User: The target is archaemetzincin from a Hadesarchaea archaeon.

Target sequence: MLIKIVCVGDVSLDLGEVGRGILGRLRPPLSGFVAGGRVDPPAGAYDERRGQYDGNAFLRSLLNLAGERILGVTELDLFTPGLNFIFGIAQCPGRAAVVSLNRLKPEFYGLPPDRGLLLERAVKECVHEIGHTFGLGHCGRKVCVMSFSNSVGDVDRKMSELCGECRTRLLAHA

Starting binder sequence: MKLRIVFKVGDEIVKEEYEVSDDNEEIEKLVKKRLKDVRKKYGDDGWLIVELWFIEGDDELLADLANQDR

A model of the two together, with the target as the first chain:
């Protein structure tokens, strides 16, 4: 199947590189990607108290787009009610997911820009959220890309690959 | 709308479901209260994984969130 990769707001990261990284980990069941579309953040998603955007609203807005599988990528900082922030949100199972690069950027932590590291982190979190769209939950194997990440440090410590068990489950849902 | 909150503390998994309105303040207040109560029961030293599921019929959204502050 094809995955559509859409920017929500302005995104400086090369979505072609993101898409190739995703395919390298999820083919099969993915056969290709379409990248380069952009949409505005949905109206009413910004919470001025937090200085953040409601991730639920971002995800729901993507469901208006045509396509079998849709991944939104944003540089805007996302939350869900009751939580301080999120790296992403997805239907589980379903057709749509969103990843925020905001807290994956080294700059967020006071470090110099590092596009290679940002790309590596983005691919991990994109593969993770797409895994949810295929009905995968969180994996107990900490090196599996489907493992739960508490912080960007956890993202860095896991691999970008599904473990064998998660791969078998993903293909059974595909 | 249903809100499912899944707490994972070590080997323990606690699942709770609530009927909520589509009101961010109501949901935030509920989740914060439940986080506070669960942290009190299991202590501050344990790490806590929280999953939030927003459920309307067959549409289930999963927010990937960790214990972000300790």
């Amino acid at each position: 199947m094809l995955i559509k990769i859409v920017c929500v707001g302005d995104v400086s990261l090369d979505l072609g590189e993101v898409g190739r990284g995703i395919l390298g980990r999820l083919r099969p069941p993915l056969s290709g990607f379409v990248a380069g579309g952009r949409v505005d953040p949905p109206a009413g998603a910004y919470d001025e108290r937090r200085g953040q955007y409601d991730g639920n609203a971002f995800l729901r807005s993507l469901l208006n787009l045509a396509g079998e599988r849709i991944l939104g990528v944003t540089e805007l900082d996302l939350f869900t009610p009751g939580l301080n922030f999120i790296f992403g949100i997805a239907q589980c199972p379903g057709r749509a997911a969103v990843v925020s690069l905001n807290r994956l950027k080294p700059e967020f932590y006071g470090l110099p820009p590092d596009r290679g590291l940002l790309l590596e982190r983005a691919v991990k979190e994109c593969v993770h959220e797409i895994g949810h769209t295929f009905g995968l939950g969180h994996c107990g194997r900490k090196v599996c890309v489907m493992s739960f990440s508490n912080s960007v440090g956890d993202v860095d410590r896991k691999m970008s690959e599904l473990c064998g068990e998660c791969r078998t489950r993903l293909l059974a849902h595909a | 709308m249903k809100l499912r909150i899944v707490f994972k503390v070590g080997d323990e998994i606690v699942k709770e479901e609530y009927e909520v309105s589509d009101d961010n303040e109501e949901i935030e207040k509920l989740v914060k209260k439940r986080l506070k109560d669960v942290r009190k029961k299991y202590g501050d030293d344990g790490w806590l994984i929280v999953e939030l599921w927003f459920i309307e019929g067959d549409d289930e959204l999963l927010a990937d969130l960790a214990n972000q502050d300790r």

Advisor: Every structure and binding outcome here comes from prediction rather than experiment.

User: What does Leu61→Phe do to the starting binder?

Advisor: Computed binding goes up, and this mutant becomes the current lead. Leu61, on the binder's fourth strand, rests against the target's Leu59 and Gln91. Phenylalanine keeps those neighbors and also reaches Asn56, Arg60, Leu63 and Ile89. The larger ring probably fills a partly hydrophobic patch between the target's helix and strand that leucine covers incompletely.

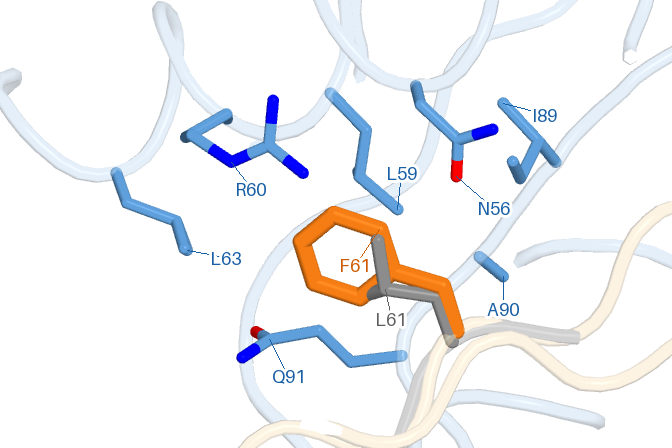
Leu61→Phe is shown with the old side chain in gray, the new one in orange, and target residues including Leu59, Leu63 and Ile89 in blue. Only one of the repeated predictions is pictured each time, with dashes for its possible hydrogen bonds; only those that persist from model to model count as bonds in the text.

User: What about Asn67→Asp + Gln68→Asn, in the binder's tail?

Advisor: The pair gives a predicted gain and joins the current lead. Asp67 keeps asparagine's backbone hydrogen bonds to the target's Asn84 and Asn150, along with its contact with Phe85. Gln68 only grazes those two target asparagines, whereas the shorter Asn68 hydrogen-bonds to Asn150. Binder Asp64 also gains a backbone bond to target Phe87. The tail may be better seated, though neither mutation can be credited alone.

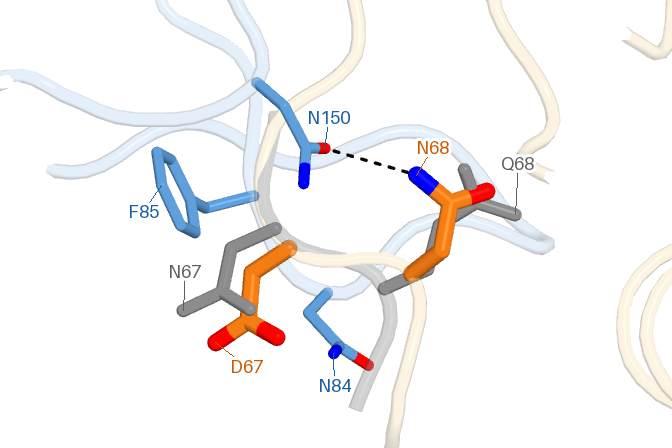
Asn67→Asp + Gln68→Asn is shown near target Asn84, Phe85 and Asn150.

User: How does Glu60→Lys + Asp64→Ser + Ala66→Gln fare?

Advisor: It is predicted to stabilize the complex, so all three mutations carry forward. Binder position 60 keeps its backbone bond to target Cys92 despite the charge reversal. In the tail, Asp64 bonds to the target's His128, His132 and His138 and to the backbone of Phe87 and Gly88, but it lies near the negative Glu129. Ser64 retains only the His138 bond and removes that like-charge pairing.

Gln66 trades alanine's contact with target Asn150 for one with Ile86 and a hydrogen bond to the Ser149 backbone. Either this added reach or relief of the repulsion could explain the result.

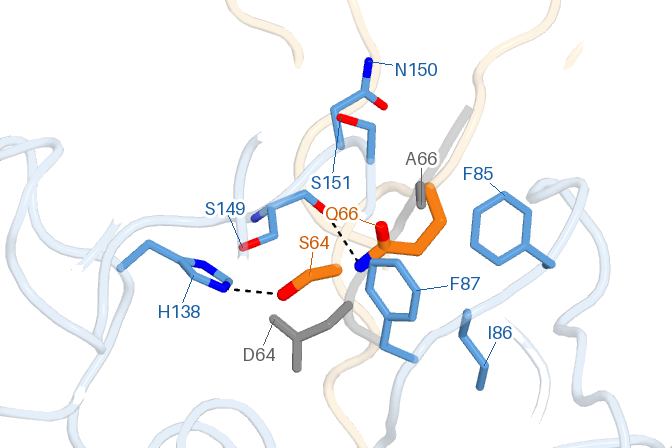
Asp64→Ser and Ala66→Gln are shown with target Phe85, Ile86, Phe87, His138 and Ser149.

User: And Trp47→Glu, in the loop before the binder's third strand?

Advisor: Computed binding goes down, and the current lead stays as it is. Trp47 has no consistent contact with the target, while glutamate forms a salt bridge with target Lys142. Contact with target Phe148 also shifts from binder Val50 to Ile49. These changes don't explain the predicted loss, although an exposed salt bridge often adds little because both charges already interact well with water.

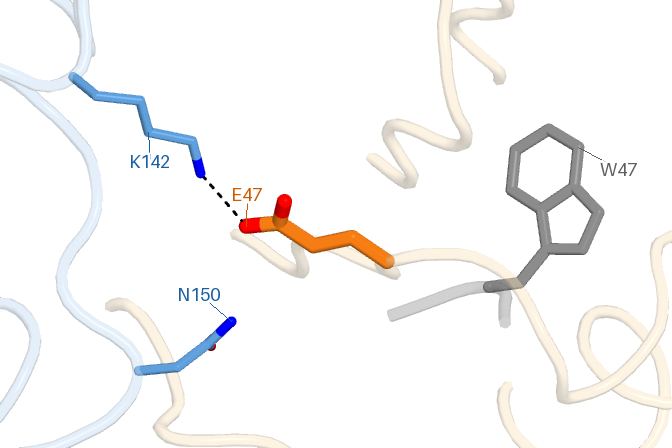
Trp47→Glu is shown near target Lys142 and Asn150, with the old binder overlaid on the new pose.

User: What happens with Ser21→Pro + Glu25→Asp + Ile49→Asn + Leu65→Ser?

Advisor: The result is a predicted gain, and this mutant takes over as the current lead. Binder loop position 21 is away from the target either way, and Asp25, on the first helix, preserves the salt bridge to target Arg49. On the third strand, Ile49 merely brushes target Leu83, whereas Asn49 lies against Phe148 and hydrogen-bonds to Asn150. In the tail, Ser65 exchanges leucine's contacts with Leu83 and Asn150 for one with Ile86.

Binder Glu51 and Ser64 now meet target Phe148 too, while Val50 draws away from it. The smaller polar residues may fit these target loops more closely, but their separate contributions are unknown.

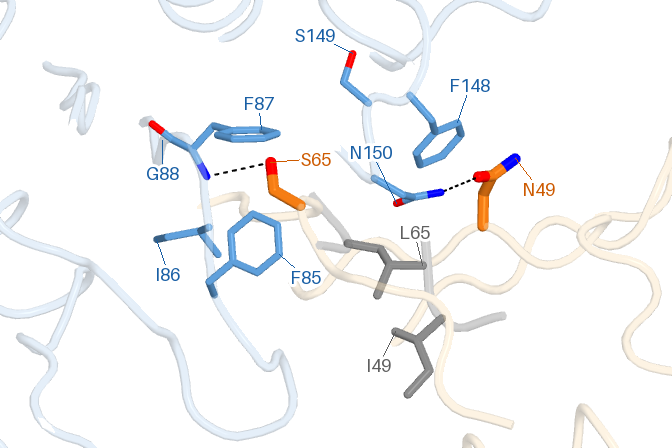
Leu65→Ser and Ile49→Asn are shown with target Ile86, Phe148 and Asn150.

User: What does Trp47→Glu do in this background?

Advisor: Computed binding is about unchanged, so it is not adopted. Glutamate again pairs with target Lys142, where tryptophan has no lasting partner. The salt bridge brings no predicted benefit in either background, and the contacts don't show why only the earlier one suffers.

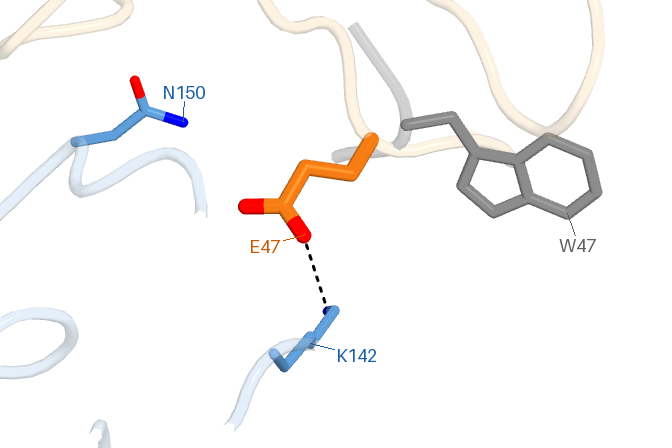
Trp47→Glu is shown beside target Lys142 and Asn150.

User: How about Asn24→Leu + Asn49→Thr + Phe54→Leu + Ser65→His?

Advisor: This set is predicted to destabilize the complex severely, and the current lead stands. Leu24, on the binder's helix, still touches target Pro81 but cannot make asparagine's hydrogen bond to Asp54. Thr49 stays against Phe148 and loses the bond to Asn150. On the third strand, Leu54 keeps target Asn56 but gives up the aromatic ring's contacts with Thr80 and Pro81. His65 meets Leu83 and Phe85 in place of Ile86.

Binder Phe61 also loses target Ile89. Additions elsewhere, including a salt bridge from binder Glu56 to target Arg60, apparently cannot offset the missing hydrogen bonds and ring contacts. No single mutation can be blamed.

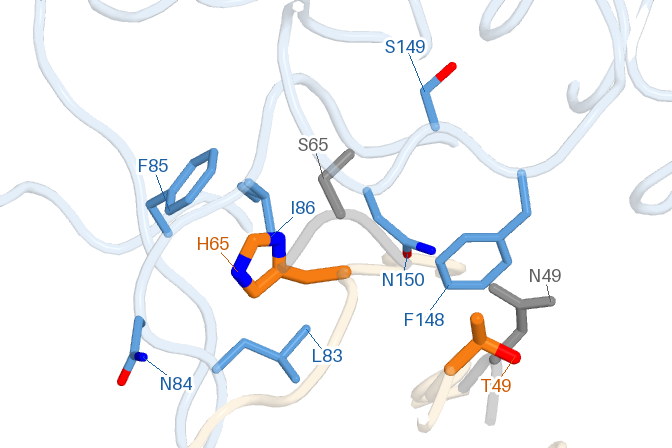
Ser65→His and Asn49→Thr are shown with target Leu83, Phe85, Ile86, Phe148 and Asn150.

User: What comes of Lys8→Tyr + Trp47→Glu?

Advisor: There is no clear predicted gain or loss, and neither mutation is kept. Lys8, on the binder's first strand, already leans on target Phe148, and tyrosine takes over that contact. Glu47 makes its usual salt bridge with target Lys142.

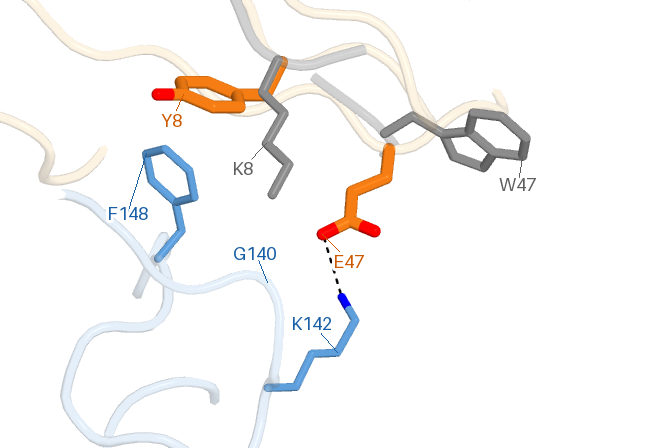
Lys8→Tyr + Trp47→Glu is shown with target Gly140, Lys142 and Phe148.

User: And Lys8→Tyr alone?

Advisor: Computed binding holds level, leaving the current lead in place. Both side chains contact target Phe148. Lysine's long hydrocarbon stem may cover that ring about as well as another aromatic does.

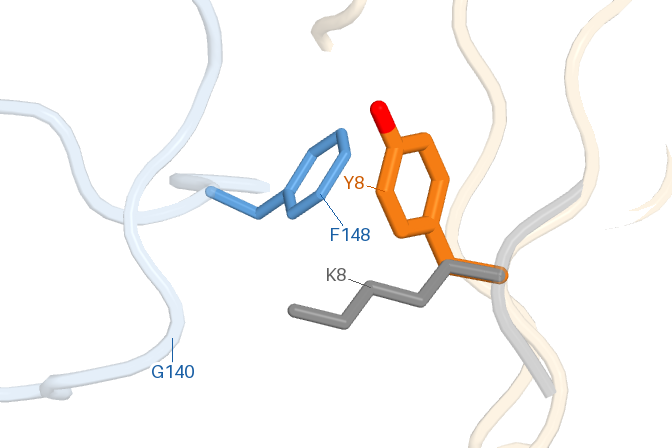
Lys8→Tyr is shown near target Gly140 and Phe148.

User: What if the mutant is Lys8→Tyr + Val50→Ile + Glu56→Ile?

Advisor: The complex is predicted to be about as stable as before, so nothing carries forward. Tyr8 again rests on target Phe148. On the third strand, Val50 skims Phe148, and isoleucine adds only a faint touch of Leu83. Ile56 loses glutamate's marginal contact with target Arg60. Positions 50 and 56 seem too loosely engaged for these swaps to matter.

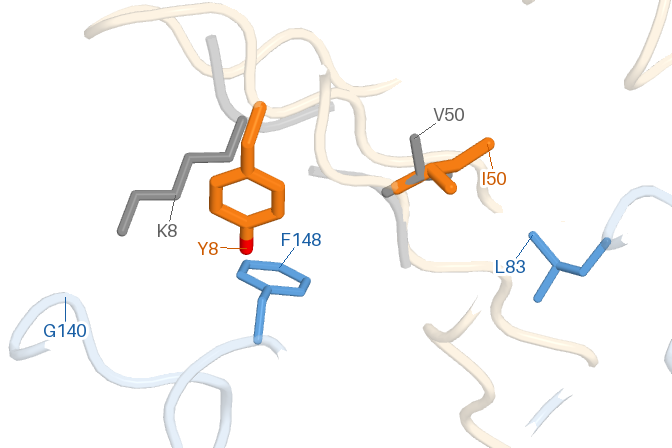
Lys8→Tyr and Val50→Ile are shown with target Leu83, Gly140 and Phe148.

User: How does Lys8→Tyr + Trp47→Glu + Val50→Ile compare?

Advisor: It is neutral in the predictions, and the current lead remains. Tyr8 keeps the contact with target Phe148, Glu47 pairs with Lys142, and Ile50 grazes Leu83 and Phe148. Binder Leu62 gains a contact with target His138, while binder Glu28 swaps its contact with Pro81 for a hydrogen bond to the Gly82 backbone. These small rearrangements bring no net benefit.

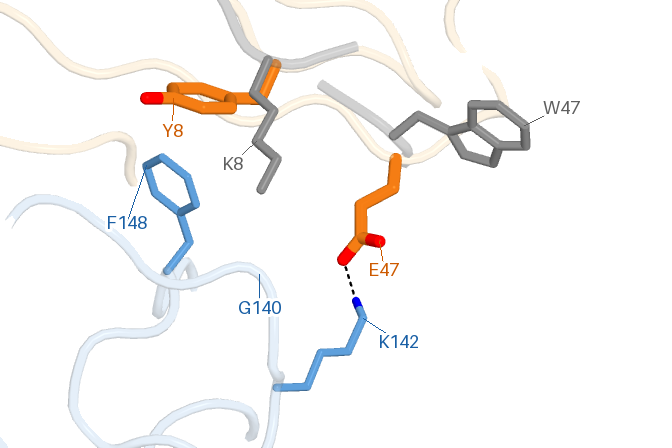
Lys8→Tyr and Trp47→Glu are shown with target Gly140, Lys142 and Phe148.

User: What about Lys32→Leu + Leu62→Tyr + Asn68→Asp?

Advisor: Computed binding goes down sharply, and the mutant is set aside. Lys32, on the binder's helix, lies against target Gly82 and hydrogen-bonds to Asn84, whereas leucine loses the bond and hardly reaches Gly82. On the fourth strand, Tyr62 keeps the backbone bond to target Ala90 and the contact with His132, but leaves Cys92 and bonds to His138. Asp68 trades a light touch of Asn150 for contact with Phe85.

Binder Phe61 loses target Ile89 as well, so the bulkier tyrosine may unsettle the strand. The lost Lys32 bond could matter just as much.

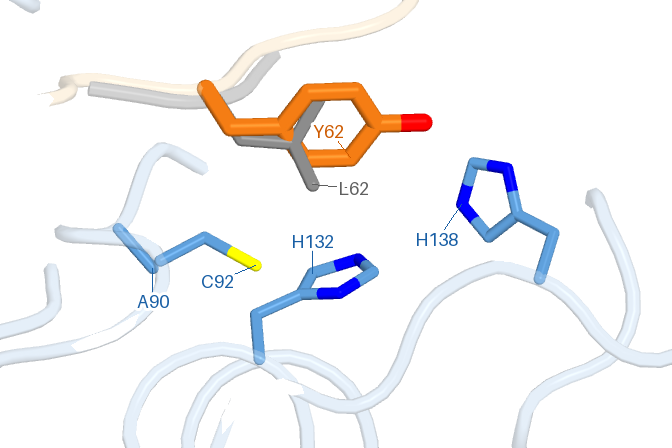
Leu62→Tyr is shown among target Ala90, Cys92, His132 and His138.

User: What does Asn49→Ile + Lys60→Ala + Gln66→Val do?

Advisor: It brings a predicted loss, so the current lead is retained. Ile49 still touches target Phe148 but has no polar group for Asn150, and binder Glu51 loses its own Phe148 contact. Ala60 preserves the backbone bond to Cys92. Gln66, which rests on target Leu83 in the current lead, gives way to a valine against Phe148 and Asn150. The missing Asn49 hydrogen bond is a plausible cause, since the Thr49 mutant lacks it too, but both include other mutations.

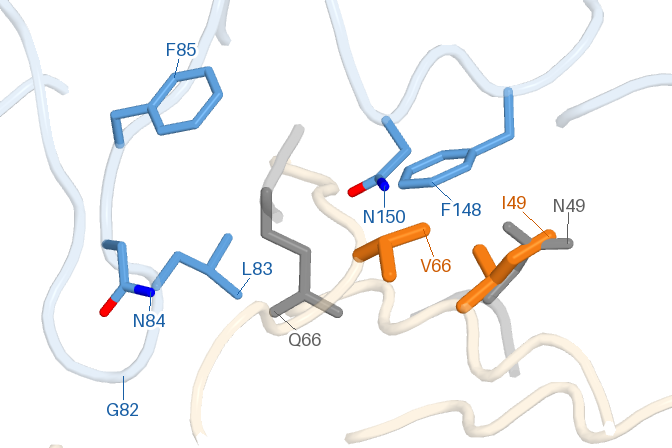
Gln66→Val and Asn49→Ile are shown with target Leu83, Phe148 and Asn150.

User: And Val50→Ile by itself?

Advisor: Computed binding stays essentially the same, and valine is kept. The extra carbon adds only a glancing contact with target Leu83 beside the weak one with Phe148. Binder Glu28 again shifts from target Pro81 to the Gly82 backbone, with no apparent advantage.

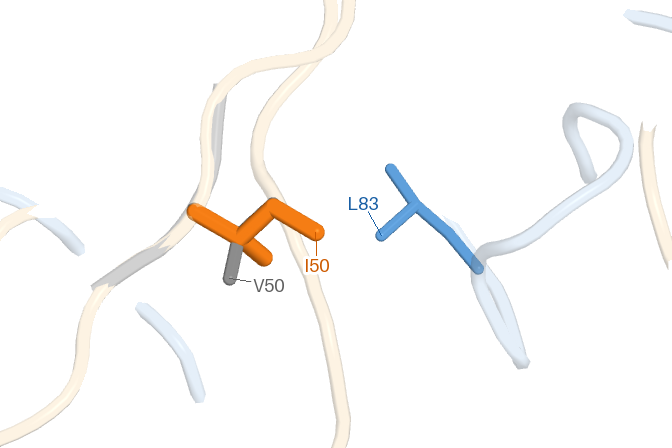
Val50→Ile is shown next to target Leu83.

User: How does Asp25→Glu + Phe61→Trp + Ser64→His + Ser65→Pro turn out?

Advisor: The predicted loss is large, and none of these mutations is adopted. Glu25 loses the salt bridge to target Arg49, although glutamate makes it in an earlier background. Trp61 hydrogen-bonds to target Asn56 but no longer reaches Leu63. His64 leaves His138 and Phe148 for Gly88, Glu125, His128 and Glu129, and Pro65 moves from Ile86 to Phe148.

Binder Phe54 also loses target Pro81, and binder Leu62 loses its contact with Cys92. Larger side chains and a stiffer tail may displace these anchors, outweighing the new polar bonds, but the effects cannot be separated.

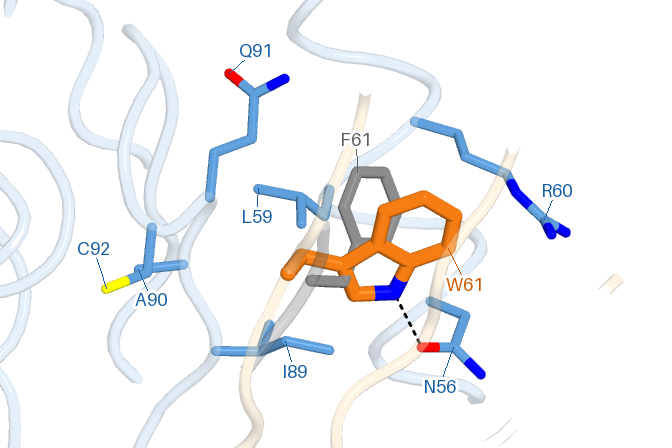
Phe61→Trp is shown with target Asn56, Leu59, Arg60, Ile89 and Gln91.

User: Which design is best overall?

Advisor: It is the current lead, completed by Ser21→Pro + Glu25→Asp + Ile49→Asn + Leu65→Ser. Its computed binding is far above that of the starting binder, and its interface is predicted with confidence.

Final binder sequence: MKLRIVFKVGDEIVKEEYEVPDDNDEIEKLVKKRLKDVRKKYGDDGWLNVELWFIEGDDKFLASSQDNDR

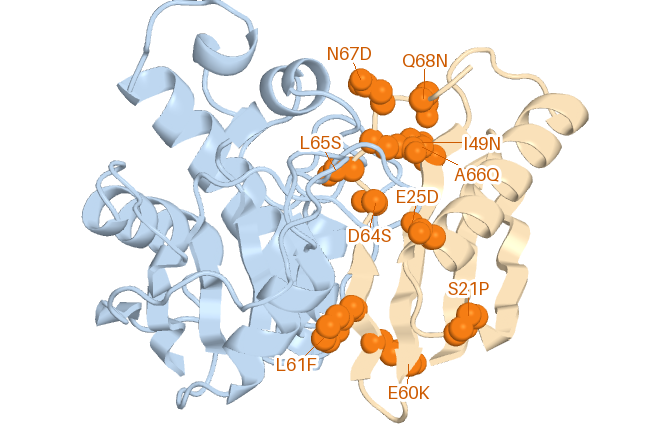
The whole final complex is shown with the target in pale blue, the binder in pale orange, and side chains that differ from the start as orange spheres.

User: What does this target want from a binder?

Advisor: The predictions favor a binder strand that pairs through the backbone of positions 60 and 62 with target Cys92 and Ala90. Phenylalanine at 61, against target Leu59, Leu63 and Ile89, is the only predicted gain traced to a single mutation. Leu62 and Phe54 supply hydrophobic contact nearby.

Around that core, the favored designs use compact polar side chains, with Asn49 bonding to target Asn150, Ser64 to His138, and Ser65 sitting against Ile86. On the binder's helix, Asn24 and Lys32 hydrogen-bond to target Asp54 and Asn84, while acidic residues at 25 and 28 meet Arg49 and Arg50.

The predictions argue against combinations that replace those hydrogen-bonding residues with hydrophobic ones, shrink Phe54, or put bulkier side chains at 61, 62, 64 and 65, though that evidence comes from grouped mutations. Tyr8, Glu47 and Ile50 offer no predicted gain, so an added contact is not enough reason to keep a mutation.